Substitutions in a minibinder against an Alcaligenaceae peptidase

An arginine on one of the target's helices, met by three aspartates in the starting model of the binder, was the most distinctive residue of this site. The target was a peptidase from Alcaligenaceae, and the site combined arginine-rich helices with strands bearing both nonpolar and charged side chains. The binder was a helical protein of 91 residues.

Target sequence: MSTTVSMPTHASSLSPEQRREARHRGDIKPLRWVLRQIHPQYPGRVLDVDLDRHHHQYIYKIRLLQQGGYVLKLYVDAQTAEVLKVKSRKAQRK

Starting binder sequence: MSEEERRELERLYRNPLFRELLRETARRAAAQARRDGGEYTDNDVTVVFLRTLARLSERNPKFEKFLPVFHKFFDEVDARLIARVEELLAQ

Predicted structure:
């Protein structure tokens, strides 16, 4: 599998410098603020977070472990905290 | 934040498990920043905190009680972690 199976942007679409610049410009809100906004509807243990960019929209991709062993993947607008998409899959039993 | 919340947070900072969580988070975040040439953001520290909490909770479920703390005291905990990361990077 090449590192460019989808976009050339492998596991993360932004470098640390790009993430810092986006935060400085106000194009994204702090992750902690976003998590606070979504937590009432999507409680759970955060397993991982990635930040992607599509055009001029920044998306936090958040993986949550919920009760019952399900992992949610949330696609959240990084500027508004709007949940744009939710995927669910059963967590690997271990 | 209220005075009750401040006292609650002070008790948390004395809790041995919470101290372990903060210590491990700061160490991992500083190590990640070093691999990235000393560059990091507050979001990076937040992600490391949450990953560390998840890892510790798998070993010891008593760590699970700190997830509500993260939601309640986001700014305070992150500020303390960032200060510690800066200290580690300056070494």
């Amino acid at each position: 599998m090449s590192t460019t199976v989808s976009m050339p942007t492998h596991a993360s679409s932004l470098s640390p410098e790009q993430r810092r610049e986006a935060r400085h410009r106000g194009d994204i809100k702090p992750l902690r603020w976003v998590l606070r906004q979504i937590h009432p509807q999507y409680p759970g243990r955060v397993l991982d977070v990635d930040l992607d960019r599509h055009h001029h929209q920044y998306i936090y991709k958040i993986r949550l472990l919920q009760q019952g062993g399900y992992v949610l993947k949330l696609y959240v607008d990084a500027q508004t905290a709007e949940v744009l998409k939710v995927k669910s899959r059963k967590a690997q039993r271990k | 934040m209220s005075e009750e919340e401040r006292r609650e947070l002070e008790r948390l900072y004395r809790n041995p498990l919470f101290r372990e969580l903060l210590r491990e988070t700061a160490r991992r975040a500083a190590a990640q920043a070093r691999r990235d040439g000393g560059e990091y953001t507050d979001n990076d520290v937040t992600v490391v905190f949450l990953r560390t909490l998840a890892r510790l909770s798998e070993r010891n479920p008593k760590f699970e009680k700190f997830l509500p703390v993260f939601h309640k005291f986001f700014d305070e905990v992150d500020a303390r972690l960032i200060a510690r990361v800066e200290e580690l990077l300056a070494q």

Every structure and outcome here reflects a prediction model's view of the interface, and none came from a laboratory. Each candidate was built on, and compared with, the best design so far.

1. The predicted effect of D78Q on binding was strongly unfavorable. Asp78, on the binder's fifth helix, had rested against target Arg32 and formed a salt bridge with it. With glutamine, the binder could not be placed with confidence. An amide can form hydrogen bonds but carries no charge, so the lost attraction to arginine was a plausible cause. Asp78 stayed.

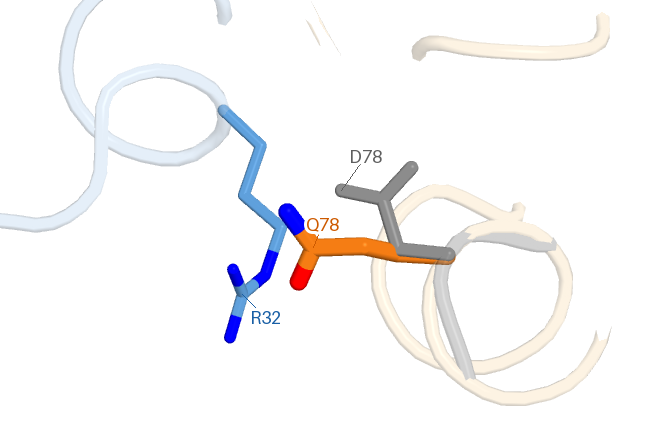
D78Q is laid onto the earlier design's pose beside target Arg32, with the old side chain gray, the new one orange and the target residue blue. Each close-up shows one of several predicted models, with close polar atoms joined by dashes; the text counts only contacts that most of the models share.

2. Given S57Y, the model expected essentially unaltered binding. Ser57, on the binder's third helix, had only grazed target Arg45, whereas tyrosine lay against it. Elsewhere, binder Phe70 gained contact with target Arg32, while binder Phe74 lost target Arg36. The gains and the loss may have offset each other, and serine was retained.

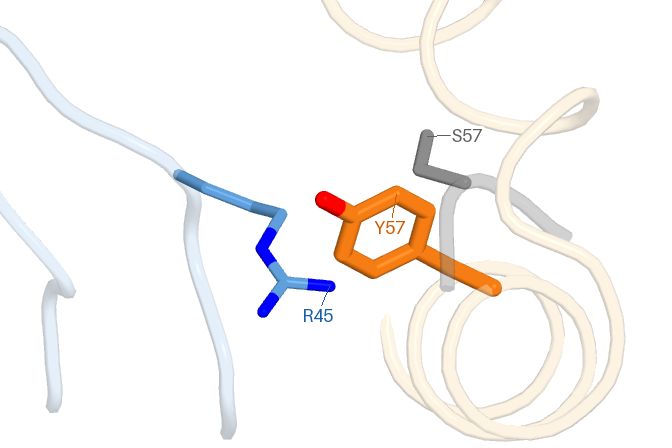
S57Y is shown with target Arg45.

3. D42K with L50F was likely a major setback. On the binder's third helix, Asp42 had formed salt bridges with target Arg23 and Arg32, and Leu50 had touched target Val46. The candidate had no reliable docked arrangement. Lysine could have been repelled by the arginines, and phenylalanine could have crowded the strand, but their effects were not separated. Neither was kept.

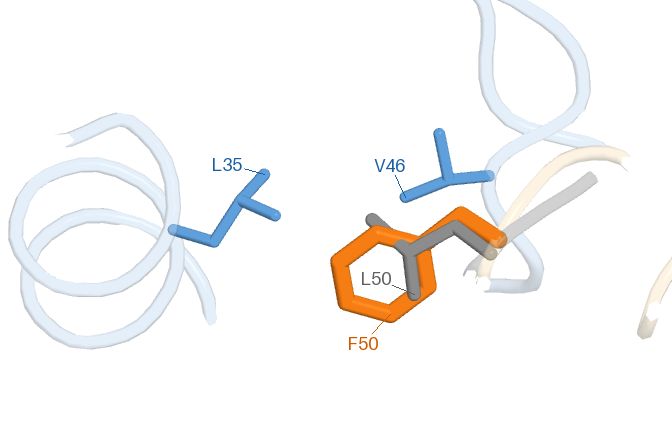
L50F is shown with target Leu35 and Val46.

4. For E39I with D42P, predicted affinity fell far below the best design so far. Binder Glu39, in a loop, had paired with target Arg20, and binder Asp42 with its two arginines. The model offered no trustworthy placement from which to read new contacts. The pair removed two negative charges, and proline also restricts the backbone, but this candidate alone could not apportion the blame. It was set aside.

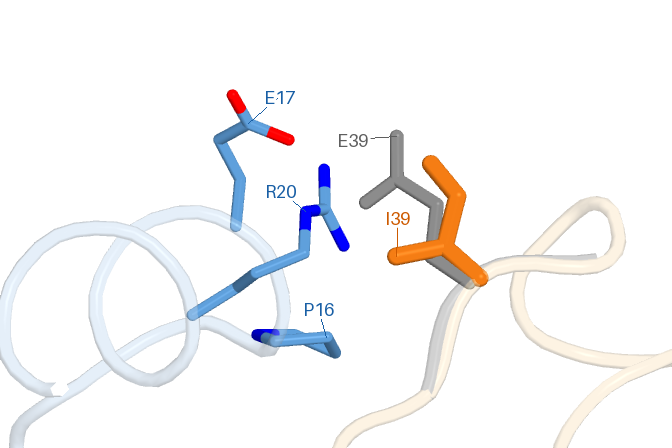
E39I is laid onto the earlier design's pose near target Pro16, Glu17 and Arg20.

5. The computed effect of E39I alone on binding was strongly favorable. Isoleucine gave up the salt bridge to target Arg20 but still lay against that residue, and it also reached target Pro16 and Glu17. Binder Phe70 gained contact with target Arg32. A proline ring and the carbon stems of charged side chains offer nonpolar surface, which apparently suited isoleucine. E39I was carried forward, and its result pointed to D42P as the damaging half of the previous pair.

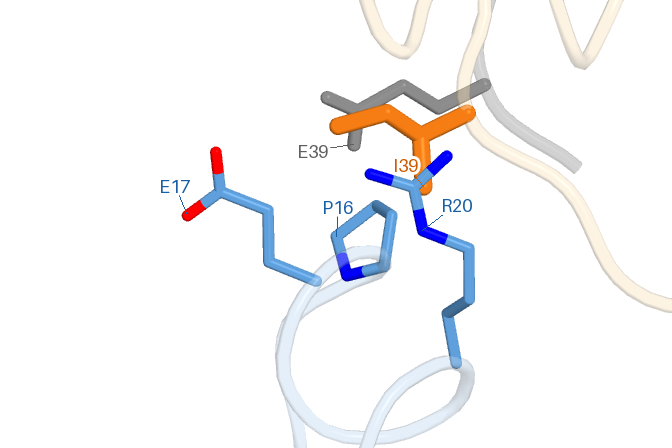
E39I is shown with target Pro16, Glu17 and Arg20.

6. Given T41M, the model expected greatly diminished binding. Thr41, in the same binder loop, had leaned on target Arg20. Methionine met target Arg19 instead, and binder Asp36 lost its salt bridge to that arginine. The longer side chain may have disturbed the neighboring charge pair, so that its new contact cost more than it supplied. Thr41 remained.

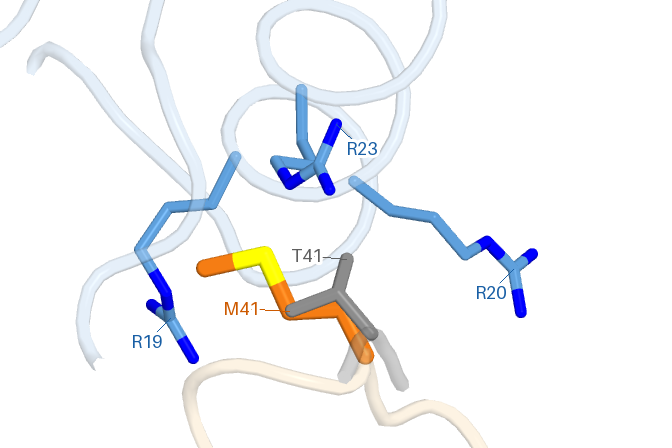
T41M is shown with target Arg19, Arg20 and Arg23.

7. E10R was likely a wash. Neither glutamate nor arginine at this position on the binder's first helix made a lasting contact with the target. That probably explained why even a charge reversal was tolerated. The substitution was not adopted.

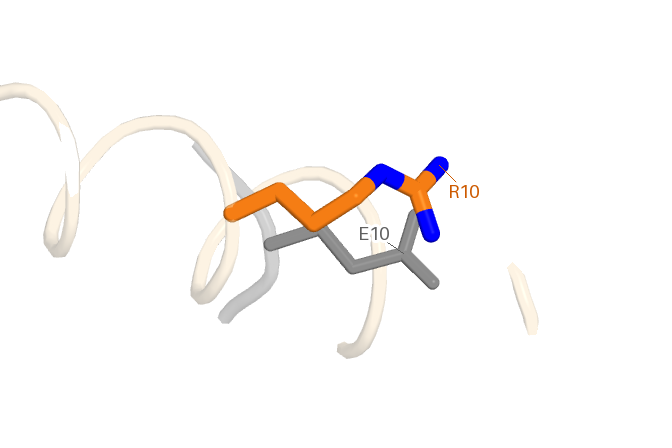
E10R is shown with no target residue near enough to draw.

8. With D44Q, predicted affinity declined steeply. Asp44, on the binder's third helix, had formed a salt bridge with target Arg19, and the glutamine candidate could not be docked convincingly. As at binder position 78, a neutral amide seemed a poor replacement for a carboxylate facing arginine. Asp44 was kept.

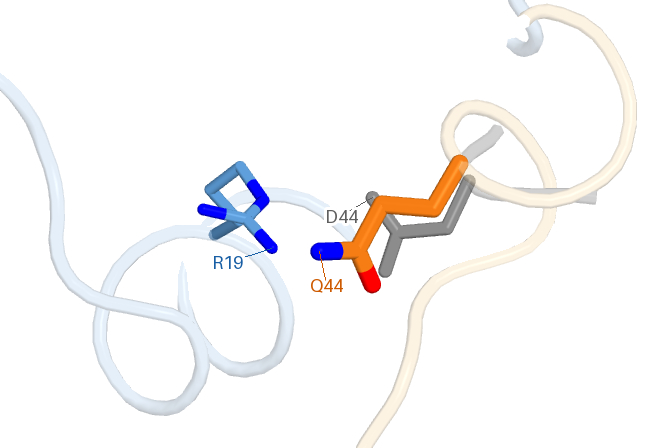
D44Q is laid onto the earlier design's pose beside target Arg19.

9. The modelled effect of D78Y on binding was strongly unfavorable. Where the binder's aspartate had paired with target Arg32, tyrosine found no steady partner. Binder Phe70 also lost target Arg32, and binder Phe74 lost target Arg36. Aromatic rings can stack on arginine, but both uncharged replacements tried here fared badly, suggesting that the charge mattered. Asp78 again stayed.

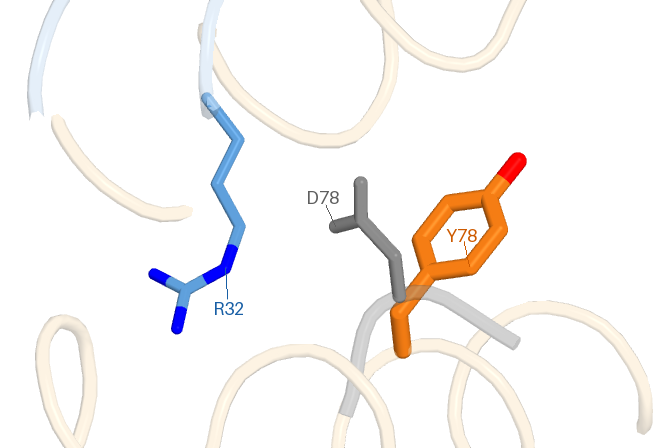
D78Y is shown with target Arg32.

10. Given L67F, the model expected much improved binding. Leu67, on the binder's fourth helix, had only brushed target Gly44 and Arg45, whereas phenylalanine settled against Arg45. Binder Phe70 gained contact with target Leu35 and binder His71 gained a hydrogen bond to target His39, although binder Phe74 lost target Arg36. The broad ring probably covered the arginine better and helped seat the helix. L67F joined E39I in the best design so far.

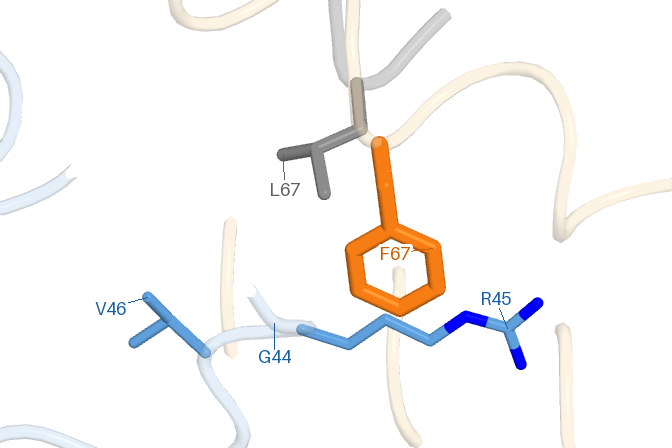
L67F is shown with target Gly44, Arg45 and Val46.

11. N43V likely made little difference. Asn43, on the binder's third helix, had hydrogen bonded to target Tyr60 and to the backbone of target Lys29 and Leu31, while touching Pro30 and Leu31. Valine simply rested against Tyr60, and binder Thr41 gained contact with target Arg23. The contacts did not readily explain this tolerance, although interface hydrogen bonds can yield little net benefit because they replace bonds to water. Asn43 was retained.

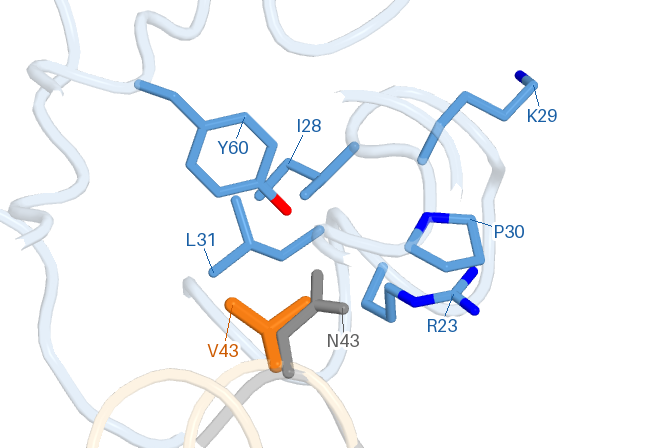
N43V is shown with target Arg23, Ile28, Lys29, Pro30, Leu31 and Tyr60.

12. For T46L, predicted affinity stayed level with the best design so far. Thr46, on the binder's third helix, had touched target Leu31. Leucine kept that contact and extended to target Arg32, but binder Asn43 lost its contact with target Pro30. The added bulk seemed to redistribute the packing without improving it, and threonine stayed.

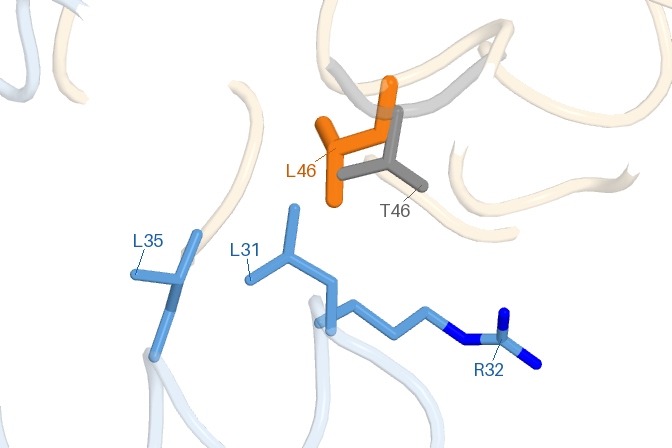
T46L is shown with target Leu31, Arg32 and Leu35.

13. The predicted effect of D44W with R51Y on binding was strongly unfavorable. Both positions lay on the binder's third helix. Asp44 had paired with target Arg19, while Arg51 had formed salt bridges with target Asp48 and Asp50 and a hydrogen bond to the backbone of target Val49. No dependable complex emerged for the candidate. Losing complementary charges at both patches probably hurt, though the share due to R51Y remained unknown. Both substitutions were dropped.

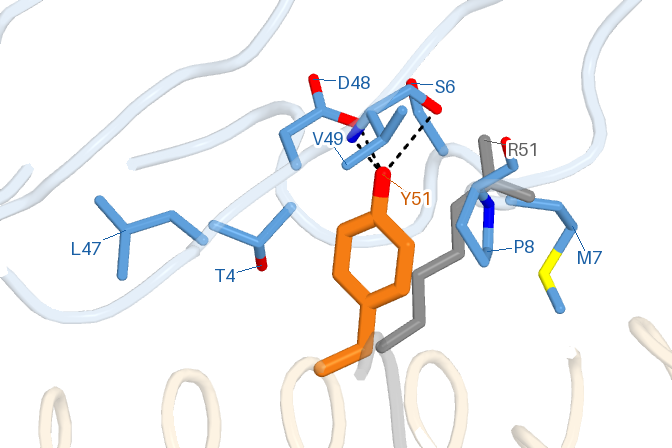
R51Y is shown with nearby target residues, including Leu47, Asp48 and Val49.

14. Given L50I with F70Q, the model expected improved binding. On the binder's third helix, Leu50 had touched target Val46, and isoleucine extended that contact to Leu47 and Asp48. On the fourth helix, Gln70 gave up phenylalanine's contacts with target Arg32 and Leu35 to lie against Val46 and hydrogen bond to its backbone. Binder Phe67 gained target Leu47 and binder Asp78 packed against Arg32, while binder His71 lost its hydrogen bond to target His39. Broader packing along the strand and a polar partner for its backbone could each have helped, but neither substitution was tested alone. Both were carried forward.

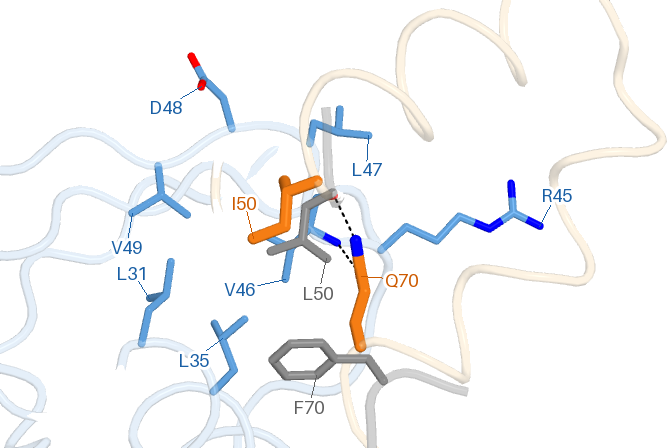
L50I and F70Q are shown with target Leu31, Leu35 and the strand from Arg45 to Val49.

15. E64I with H71F was likely an even trade. On the binder's fourth helix, Ile64 still touched target Arg45 but lacked glutamate's salt bridge to it. Phe71 kept histidine's contact with target His39 and added target Leu35 and Val46. The extra nonpolar contact may have balanced the lost charge pair, or both changes may have mattered little. Neither was adopted.

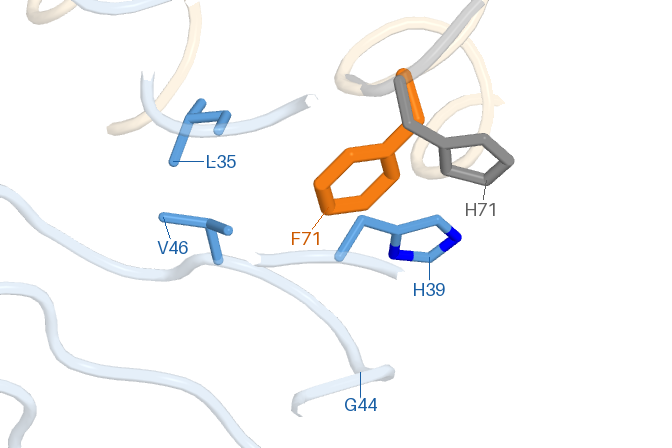
H71F is shown with target Leu35, His39, Gly44 and Val46.

16. For F67Y with F74L, predicted affinity showed no real departure from the best design so far. Binder Tyr67 kept phenylalanine's contact with target Arg45 but lost Leu47. On the binder's fifth helix, Leu74 lay against target Arg32, as Phe74 had. Binder His71 regained its hydrogen bond to target His39, and binder Asp75 gained packing against Arg32. Both arginines remained covered, which may have been enough. The two phenylalanines stayed.

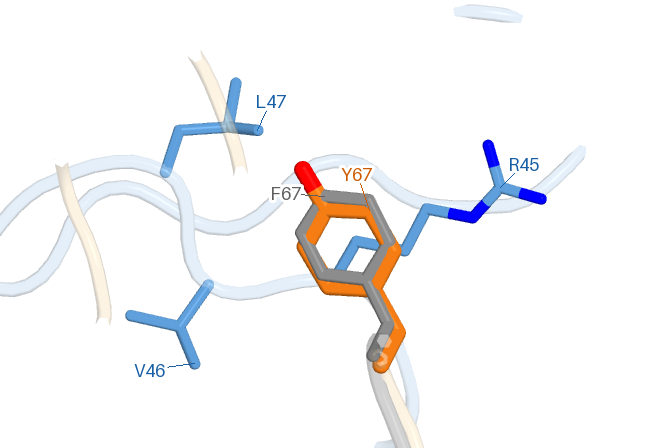
F67Y is shown with target Arg45, Val46 and Leu47.

The best design overall was candidate 14, carrying E39I, L50I, L67F and F70Q. Its predicted binding was far better than that of the starting design, and its interface was modelled with confidence.

Final binder sequence: MSEEERRELERLYRNPLFRELLRETARRAAAQARRDGGIYTDNDVTVVFIRTLARLSERNPKFEKFFPVQHKFFDEVDARLIARVEELLAQ

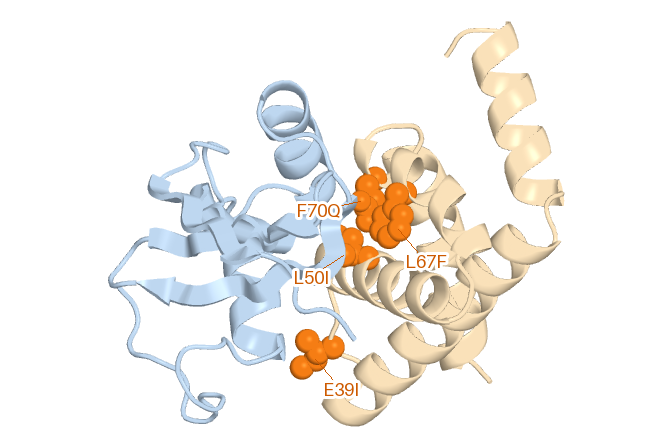
The whole final complex is shown with the target pale blue, the binder pale orange and the side chains that differ from the start as orange spheres.

The predictions favored a binder that met the target's helical arginines with negative charge: binder Asp42 facing target Arg23 and Arg32, Asp44 facing Arg19, and Asp78 facing Arg32. Binder Arg51 supplied the opposite charge to target Asp48 and Asp50, although its contribution was never isolated.

Around those charges, the predictions favored nonpolar isoleucine at binder position 39, against target Pro16 and Arg20, and an aromatic ring at binder position 67, against target Arg45. Along the target strand from Val46 to Asp48, they preferred binder Ile50 and Gln70 as a pair, combining branched packing with a hydrogen bond to the backbone. They disfavored replacing the binder's aspartates at 42, 44 or 78, or putting a long methionine in place of its Thr41, and they gave no clear reward for extra bulk at binder positions 46 or 57.